The antibody fragment in this study covers a mixed surface on a DUF5348 domain-containing protein from an Alicyclobacillaceae bacterium. Strands and loops there present aromatic and other hydrophobic side chains alongside charged, polar ones.

Target sequence: MRTGNLRYDVQTSHWVFENQKEGCHSGEALEFKIGNRYVYGRLEFKTDWYVIFSDARFFLMPEWVYPVRIV

Starting design: VH: EVQLVESGGGLVQPGGSLRLSCVASGFTFDDNLMNWVRQAPGKGLEWLSYIVSSDSTTYYADSVKGRFTISRDNAKNSMYLQMNSLRAEDTAVYYCVRGEFELDEDGIDLIFDSWGQGTLVTVSS VL: DIVMTQSPLSLPVTPGEPASISCRSSQSLLYHDYNFLDWYLQKPGQSPQLLIYLVSNRASGVPDRFSGSGSGTDFTLKISRVEAEDVGVYYCMQSYRGRTFGQGTRLEIK

Structure prediction before any mutation:
Amino acid sequence: MRTGNLRYDVQTSHWVFENQKEGCHSGEALEFKIGNRYVYGRLEFKTDWYVIFSDARFFLMPEWVYPVRIV
Amino acid sequence: EVQLVESGGGLVQPGGSLRLSCVASGFTFDDNLMNWVRQAPGKGLEWLSYIVSSDSTTYYADSVKGRFTISRDNAKNSMYLQMNSLRAEDTAVYYCVRGEFELDEDGIDLIFDSWGQGTLVTVSS
Amino acid sequence: DIVMTQSPLSLPVTPGEPASISCRSSQSLLYHDYNFLDWYLQKPGQSPQLLIYLVSNRASGVPDRFSGSGSGTDFTLKISRVEAEDVGVYYCMQSYRGRTFGQGTRLEIK
Repeated sequence: MRTGNLRYDVQTSHWVFENQKEGCHSGEALEFKIGNRYVYGRLEFKTDWYVIFSDARFFLMPEWVYPVRIV
Repeated sequence: EVQLVESGGGLVQPGGSLRLSCVASGFTFDDNLMNWVRQAPGKGLEWLSYIVSSDSTTYYADSVKGRFTISRDNAKNSMYLQMNSLRAEDTAVYYCVRGEFELDEDGIDLIFDSWGQGTLVTVSS
Repeated sequence: DIVMTQSPLSLPVTPGEPASISCRSSQSLLYHDYNFLDWYLQKPGQSPQLLIYLVSNRASGVPDRFSGSGSGTDFTLKISRVEAEDVGVYYCMQSYRGRTFGQGTRLEIK
């Protein structure tokens, strides 16, 4: 398990974990730090990027940096 | 319980320097974005800076950019604010503030959920 | 920078009566379906504390006499029945681009 930052790369229009060369794909799963917990979420793109927690979608702010965890 | 304890405030002359510290406990410090917010005596709140957890990415308000430097040492559960070229208008209580992500029905917000007691910095001749 | 303007700056209130605080932003805070506007309360001698986030969501432990509303550039905090413990300075804060607090509204018992 690796913790790190998820950032939006404007040039590729993808969210990138840490310094990885390739951005995340639509459908990719990772855990977001919400409160004192890491919450399982699925990253999705339709007309804009959002994360699905349980049955709800939450649009991501491109200028924000999200602490996440990958398996 | 979450605790944030600031230290390092005091009296300093204009043009001087001061380093503030914040020691955190009661949570996994490495996982949170941390902030400095100040309040001049009898005045409102002003956000100054924040620092991201793992790669030390930083952001500064224009009022302090180039003069103040935020840093953190995750091994010591500590955040710092190095203040240089101090001016009278920097006189304030300085708060260490934890940023936390929170949800509502369909939004994610980054809130300031925990605040320290503050440390007073007085810049005076 | 997004400028946050509060009104009134001083709000004397008789206990038991309602209070209303206005907050206006220089730019829209709307992103998709929600607005990045939070409210903080600083009671006398204390550090600020979160009161309401994303316009209308009460933080844990905040009584239901506090409510928030608004969208875009105009936001309102309401207290349905002011109690003595509500004395303090109320700040709105935008988190859409950077973070900017309003000037504060000092609520006092008259």

All structures and outcomes here are computed, by predicting each complex and assessing its interface, and none is measured. Binder residues are marked HC (heavy chain) or LC (light chain) and numbered sequentially along each chain; unmarked residues belong to the target. Each variant is built on and compared with the incumbent, the best design so far.

## A tyrosine in CDR-L1

Q: LC Y31 rests against F59, L60 and M61 and hydrogen-bonds to the L60 backbone. What does LC Y31→L do?

A: It is expected to reduce affinity sharply. Leucine still reaches F59 and M61 but loses L60, suggesting that the tyrosine's reach and hydroxyl matter beyond simple hydrophobicity.

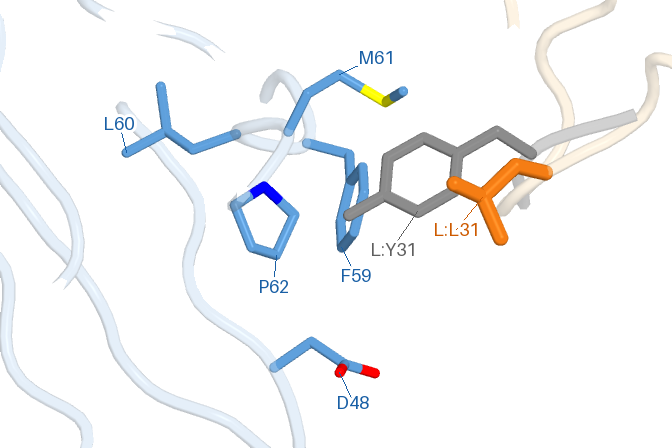
LC Y31→L near F59, L60 and M61, with the old side chain gray, the new one orange and target residues blue. Only one of the repeated predictions is pictured each time, with dashes for its possible hydrogen bonds; a bond that most other predictions lack is treated as absent in the text.

## An aspartate in CDR-H3

Q: HC D109 only grazes W64. How does HC D109→S fare?

A: It is predicted to be harmless, and the incumbent stays. Serine grazes W64 too, so the charge seems dispensable.

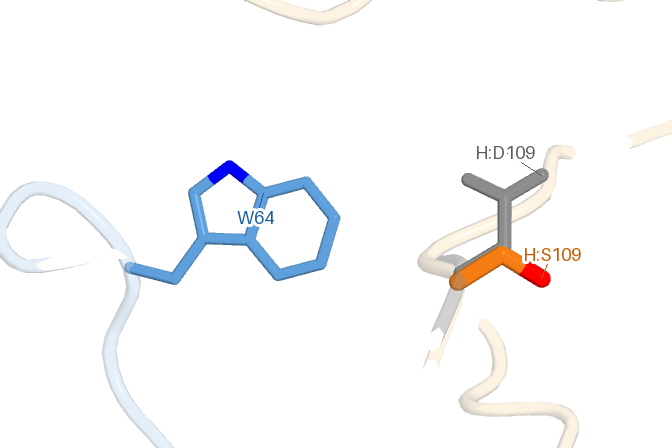
HC D109→S beside W64.

## Spanning both chains

Q: HC D31 contacts K33 and Y38, HC L33 has no stable partner, HC V52 meets V65, and LC Y96 meets M61. What about HC D31→P, HC L33→I, HC V52→Y and LC Y96→R?

A: The variant ranks worse. The new tyrosine bonds to the E63 backbone, but proline gives up Y38 and arginine hardly reaches M61. Those losses may outweigh the gain.

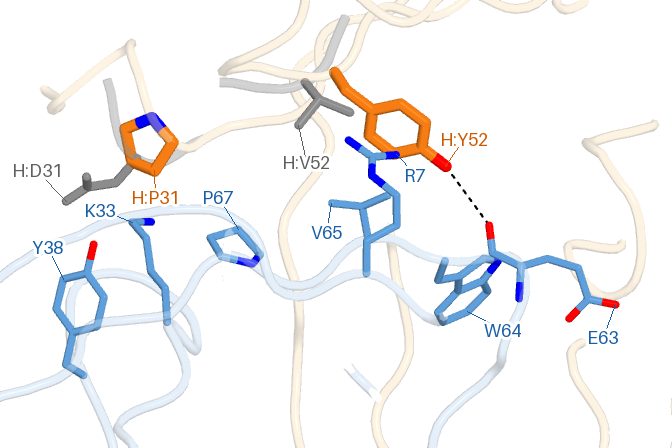
HC V52→Y and HC D31→P with K33, Y38, E63 and V65.

## The tyrosines around M61

Q: LC Y31 and LC Y96 touch M61, HC D31 touches K33 and Y38, and HC S53 skims N5. What follows from HC D31→G, HC S53→R, LC Y31→M and LC Y96→F?

A: The set is predicted to be very harmful. No reliable binding mode emerges, so contacts cannot explain it, though losing LC Y31 is again a suspect.

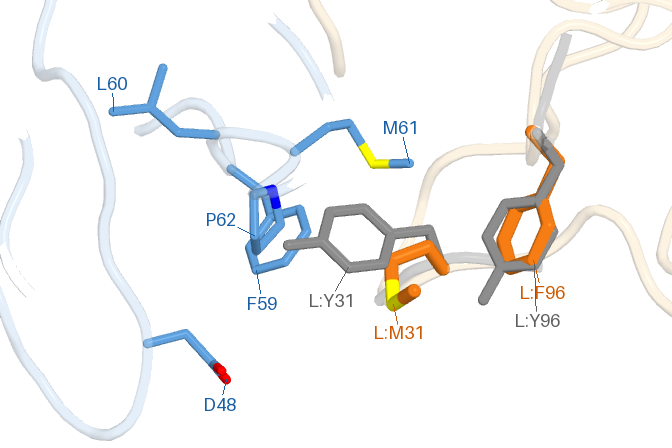
LC Y31→M and LC Y96→F near F59, L60 and M61.

## Moving charges

Q: HC S54 hydrogen-bonds to N5 and E18, HC D104 brushes F58, and HC L110 lies against W64. How do HC S54→D, HC D104→S and HC L110→N perform?

A: Together they are expected to enhance affinity, and this becomes the incumbent. HC D54 keeps N5 and forms a salt bridge with R7, which also gains a hydrogen bond from HC S56. Serine still brushes F58 and asparagine retains W64. Pairing with R7 plausibly helps, despite lost bonds to K33 and Y38, but no replacement is tested alone.

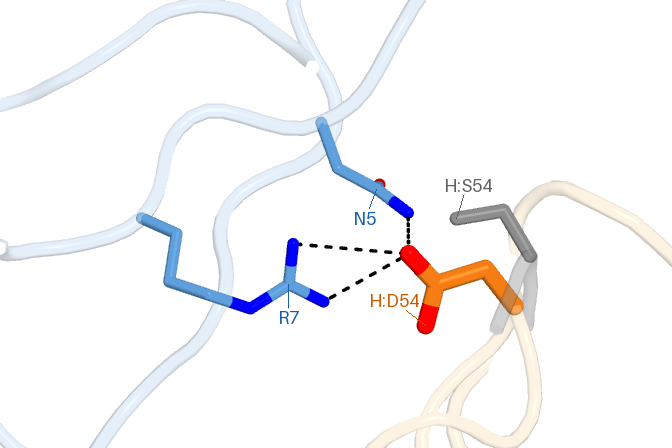
HC S54→D with N5 and R7, the old binder overlaid on the new pose.

## Adding a hydroxyl

Q: HC F101 nestles among I34, W64, Y66 and P67. HC D31 pairs with K33, HC S56 bonds to R7, and LC Y34 to the F59 backbone. What about HC D31→T, HC S56→T, HC F101→Y and LC Y34→K?

A: The ranking is essentially unchanged, so the incumbent remains. The threonines keep K33 and R7 as partners. Tyrosine trades I34 for a bond to the V65 backbone, while lysine loses F59; gains and losses may cancel.

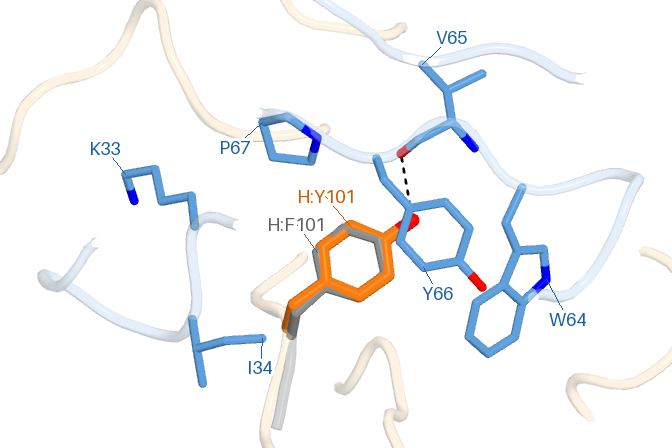
HC F101→Y among I34, W64, V65, Y66 and P67.

## A leucine in CDR-H1

Q: HC L33 makes no consistent contact with the target. What does HC L33→H change?

A: It ranks better and is carried forward. Histidine sits against V65 and P67 and hydrogen-bonds to the V65 backbone. Its polar ring probably supplies both fit and a bonding group, which leucine and the earlier isoleucine cannot combine.

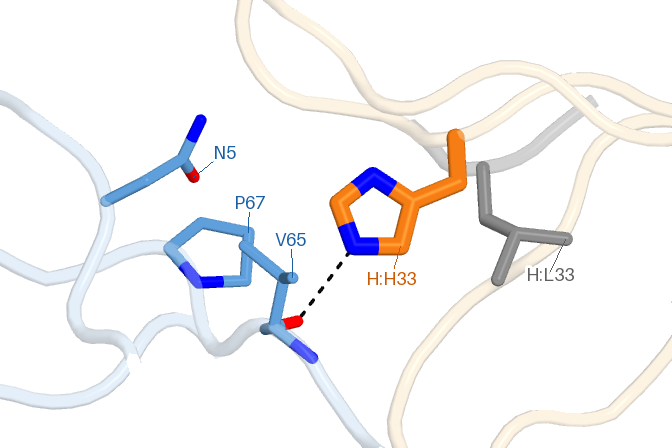
HC L33→H beside V65 and P67.

## Changing side-chain sizes

Q: HC D54 engages N5 and R7, HC L103 fits against I34, F53 and F58, and LC Y31 spans F59 to M61. How do HC D54→T, HC L103→F and LC Y31→S fare?

A: Predicted affinity drops steeply. Threonine loses the salt bridge, phenylalanine misses F53, and serine keeps only M61. With separate regions weakened at once, the blame cannot be apportioned.

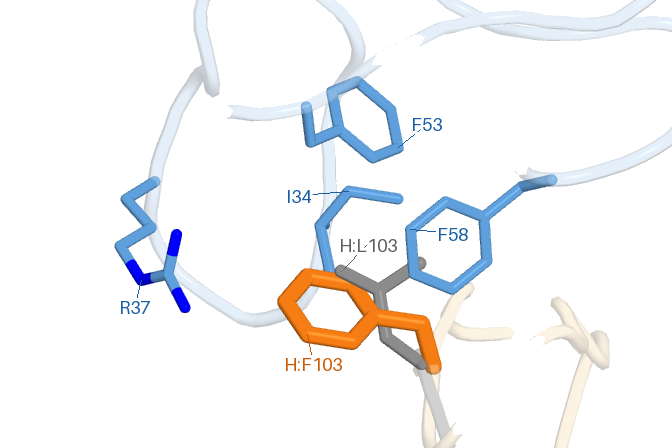
HC L103→F against I34, F53 and F58.

## Hydrophobic shapes

Q: HC V52 touches V65, HC L103 touches I34, F53 and F58, and LC Y96 touches M61. What happens with HC V52→Y, HC L103→I and LC Y96→I?

A: This variant ranks far worse. Both HC positions keep their partners, while LC I96 scarcely reaches M61 and LC Y31 slips off F59. Weaker LC packing may contribute, but the contacts hardly explain so large a fall.

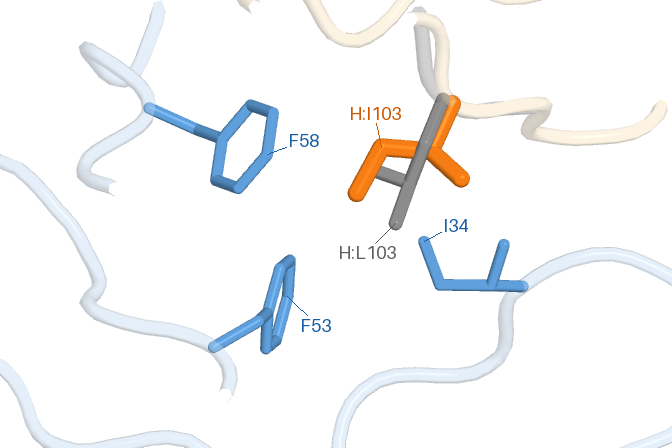
HC L103→I with I34, F53 and F58.

## Relocating aromatics

Q: HC S56 bonds to R7, HC G107 skims F58, LC Y31 covers F59 to M61, and LC D33 grazes F59. What about HC S56→G, HC G107→Y, LC Y31→D and LC D33→Y?

A: A large loss of affinity is expected. The complex cannot be modelled with confidence, leaving the cause open, although aspartate seems ill-suited to the hydrophobic stretch under LC Y31.

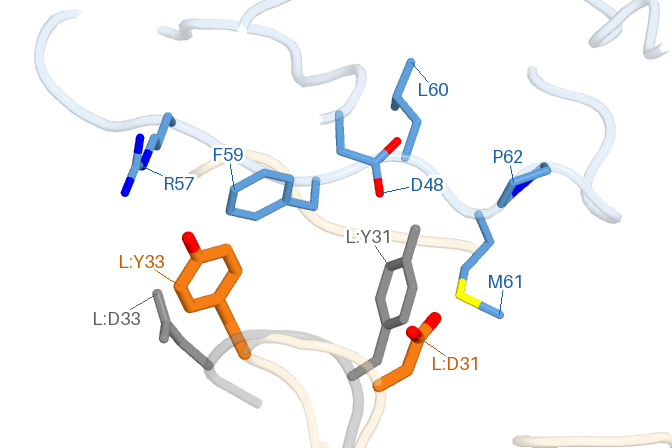
LC Y31→D and LC D33→Y near F59, L60 and M61, overlaid on the incumbent's pose.

## Smaller side chains

Q: HC V52 meets V65, HC D109 grazes W64, LC D33 grazes F59, and LC F36 presses on M61 and W64. How do HC V52→A, HC D109→S, LC D33→S and LC F36→L do?

A: The combination is predicted to be helpful and takes over as incumbent. Leucine retains M61 and W64, and HC S109 now settles against W64, while HC A52 and LC S33 touch little. HC I108 gains Y66 and HC T57 bonds to R7. Less bulk may allow a closer fit; HC D109→S made no difference alone, so it probably does not explain the gain by itself.

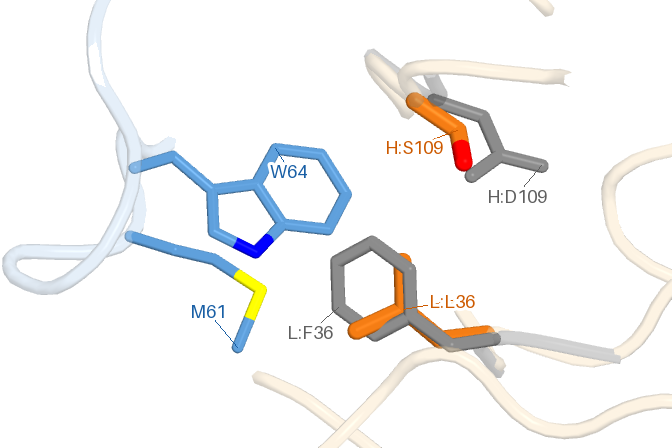
LC F36→L and HC D109→S around M61 and W64.

## Along CDR-H3 and CDR-H2

Q: HC T57 bonds to R7, HC E100 pairs with K33, HC E105 skims A56 and F58, and HC I108 contacts F58 and Y66. What comes of HC T57→Y, HC E100→L, HC E105→D and HC I108→T?

A: They are expected to reduce affinity. HC D105 gains a backbone bond to R57, but tyrosine merely leans on R7 and V65, and threonine loses Y66. The salt bridges from HC D54 and HC E100 vanish, perhaps costing more than a new one between HC D31 and K33 repays.

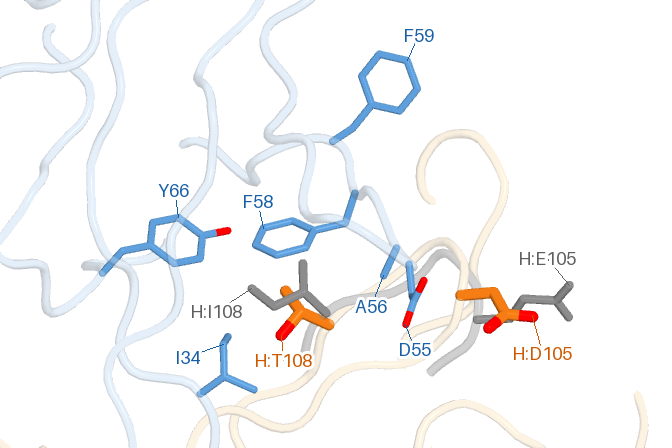
HC I108→T and HC E105→D near A56, F58 and Y66.

## Larger side chains

Q: HC S56 bonds to R7, HC S109 rests on W64, and LC Y34 bonds to the F59 backbone. What about HC S56→R, HC S109→R and LC Y34→W?

A: The result ranks worse. HC R56 pairs with E18 but sits near R7, where repulsion is likely. HC R109 largely leaves W64, and tryptophan exchanges the F59 bond for contact with W64.

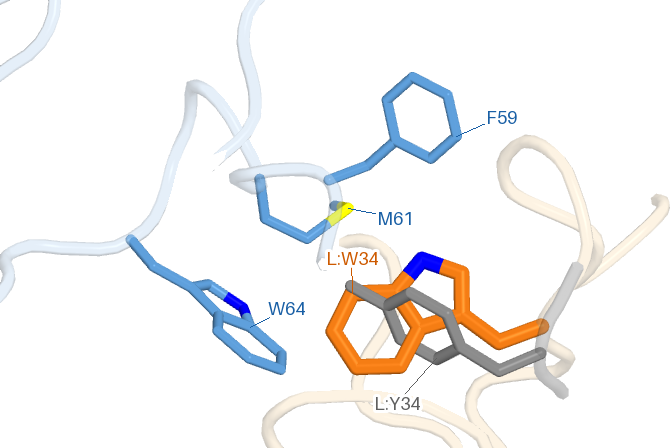
LC Y34→W with F59, M61 and W64.

## Introducing positive charge

Q: HC Y50 brushes V65 and HC S53 bonds to N5. HC F101 lies against W64, Y66 and P67, with a backbone bond to G35. How do HC Y50→R, HC S53→N and HC F101→K fare?

A: They are predicted to be very harmful, and no dependable pose results. Placing lysine in a hydrophobic site may be costly, but that is inference alone.

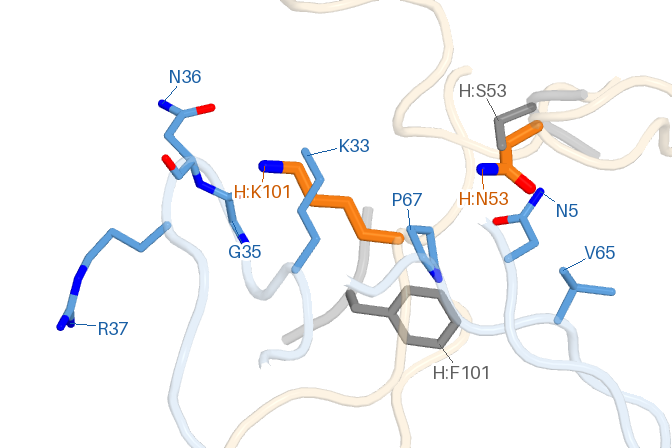
HC F101→K and HC S53→N near N5, G35 and P67, overlaid on the incumbent's pose.

## Methionine for phenylalanine

Q: HC Y50 brushes V65, HC D54 engages N5 and R7, and HC F101 contacts G35, W64, Y66 and P67. What about HC Y50→K, HC D54→L and HC F101→M?

A: Here the ranking is much worse. Lysine finds no lasting partner, and leucine abandons N5 and R7 for T3 and G4. Methionine keeps the G35 bond but swaps P67 for I34. Losing the R7 pairing and the aromatic ring could both matter.

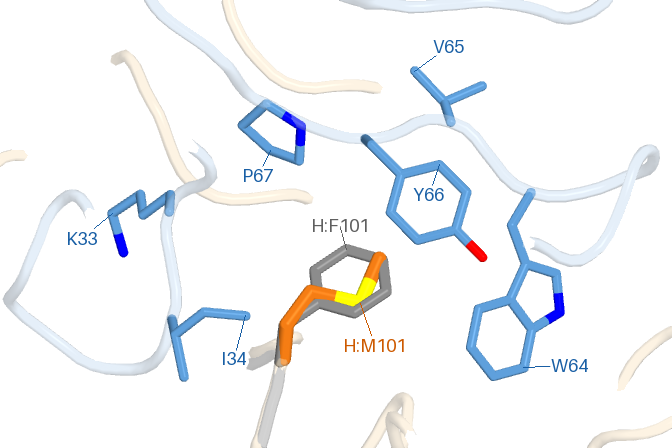
HC F101→M among I34, W64, Y66 and P67.

## A glutamate in CDR-H3

Q: HC E105 only skims A56 and F58. What does HC E105→S do?

A: It is predicted to be neutral, and the incumbent stands. Serine skims the same residues, suggesting the charge contributes little, though HC I108 loses F58.

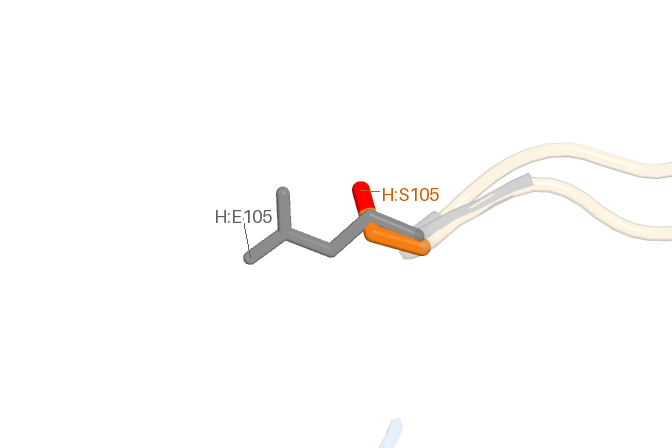
HC E105→S, with no target residue close enough to draw.

## What the target wants

The best design ranks far better than the start and has a confidently predicted interface. It carries HC L33→H, HC V52→A, HC S54→D, HC D104→S, HC D109→S, HC L110→N, LC D33→S and LC F36→L.

Final design: VH: EVQLVESGGGLVQPGGSLRLSCVASGFTFDDNHMNWVRQAPGKGLEWLSYIASDDSTTYYADSVKGRFTISRDNAKNSMYLQMNSLRAEDTAVYYCVRGEFELSEDGISNIFDSWGQGTLVTVSS VL: DIVMTQSPLSLPVTPGEPASISCRSSQSLLYHSYNLLDWYLQKPGQSPQLLIYLVSNRASGVPDRFSGSGSGTDFTLKISRVEAEDVGVYYCMQSYRGRTFGQGTRLEIK

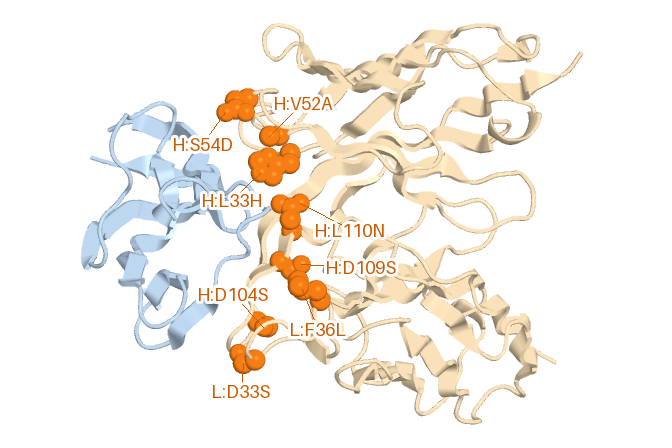
The final complex, with the target pale blue, the binder pale orange and side chains that differ from the start as orange spheres.

The predictions favor tyrosine at LC 31, covering F59 to M61 and bonding to the L60 backbone, and histidine at HC 33 against V65 and P67. These have the clearest support, from single replacements.

Combined replacements more tentatively favor an aromatic ring at HC 101 against W64, Y66 and P67, leucine at HC 103 against I34, F53 and F58, and hydrophobic cover for M61 and W64 from LC 36. Around N5 and R7, they favor aspartate at HC 54 among small hydroxyl-bearing neighbors, while HC E100 complements K33. Serine suffices at HC 105 and HC 109.

Above all, the predictions argue against replacing LC Y31. They also discourage removing the acid at HC 54, adding positive charge near R7 or the W64 patch, and putting a bulky ring at HC 52.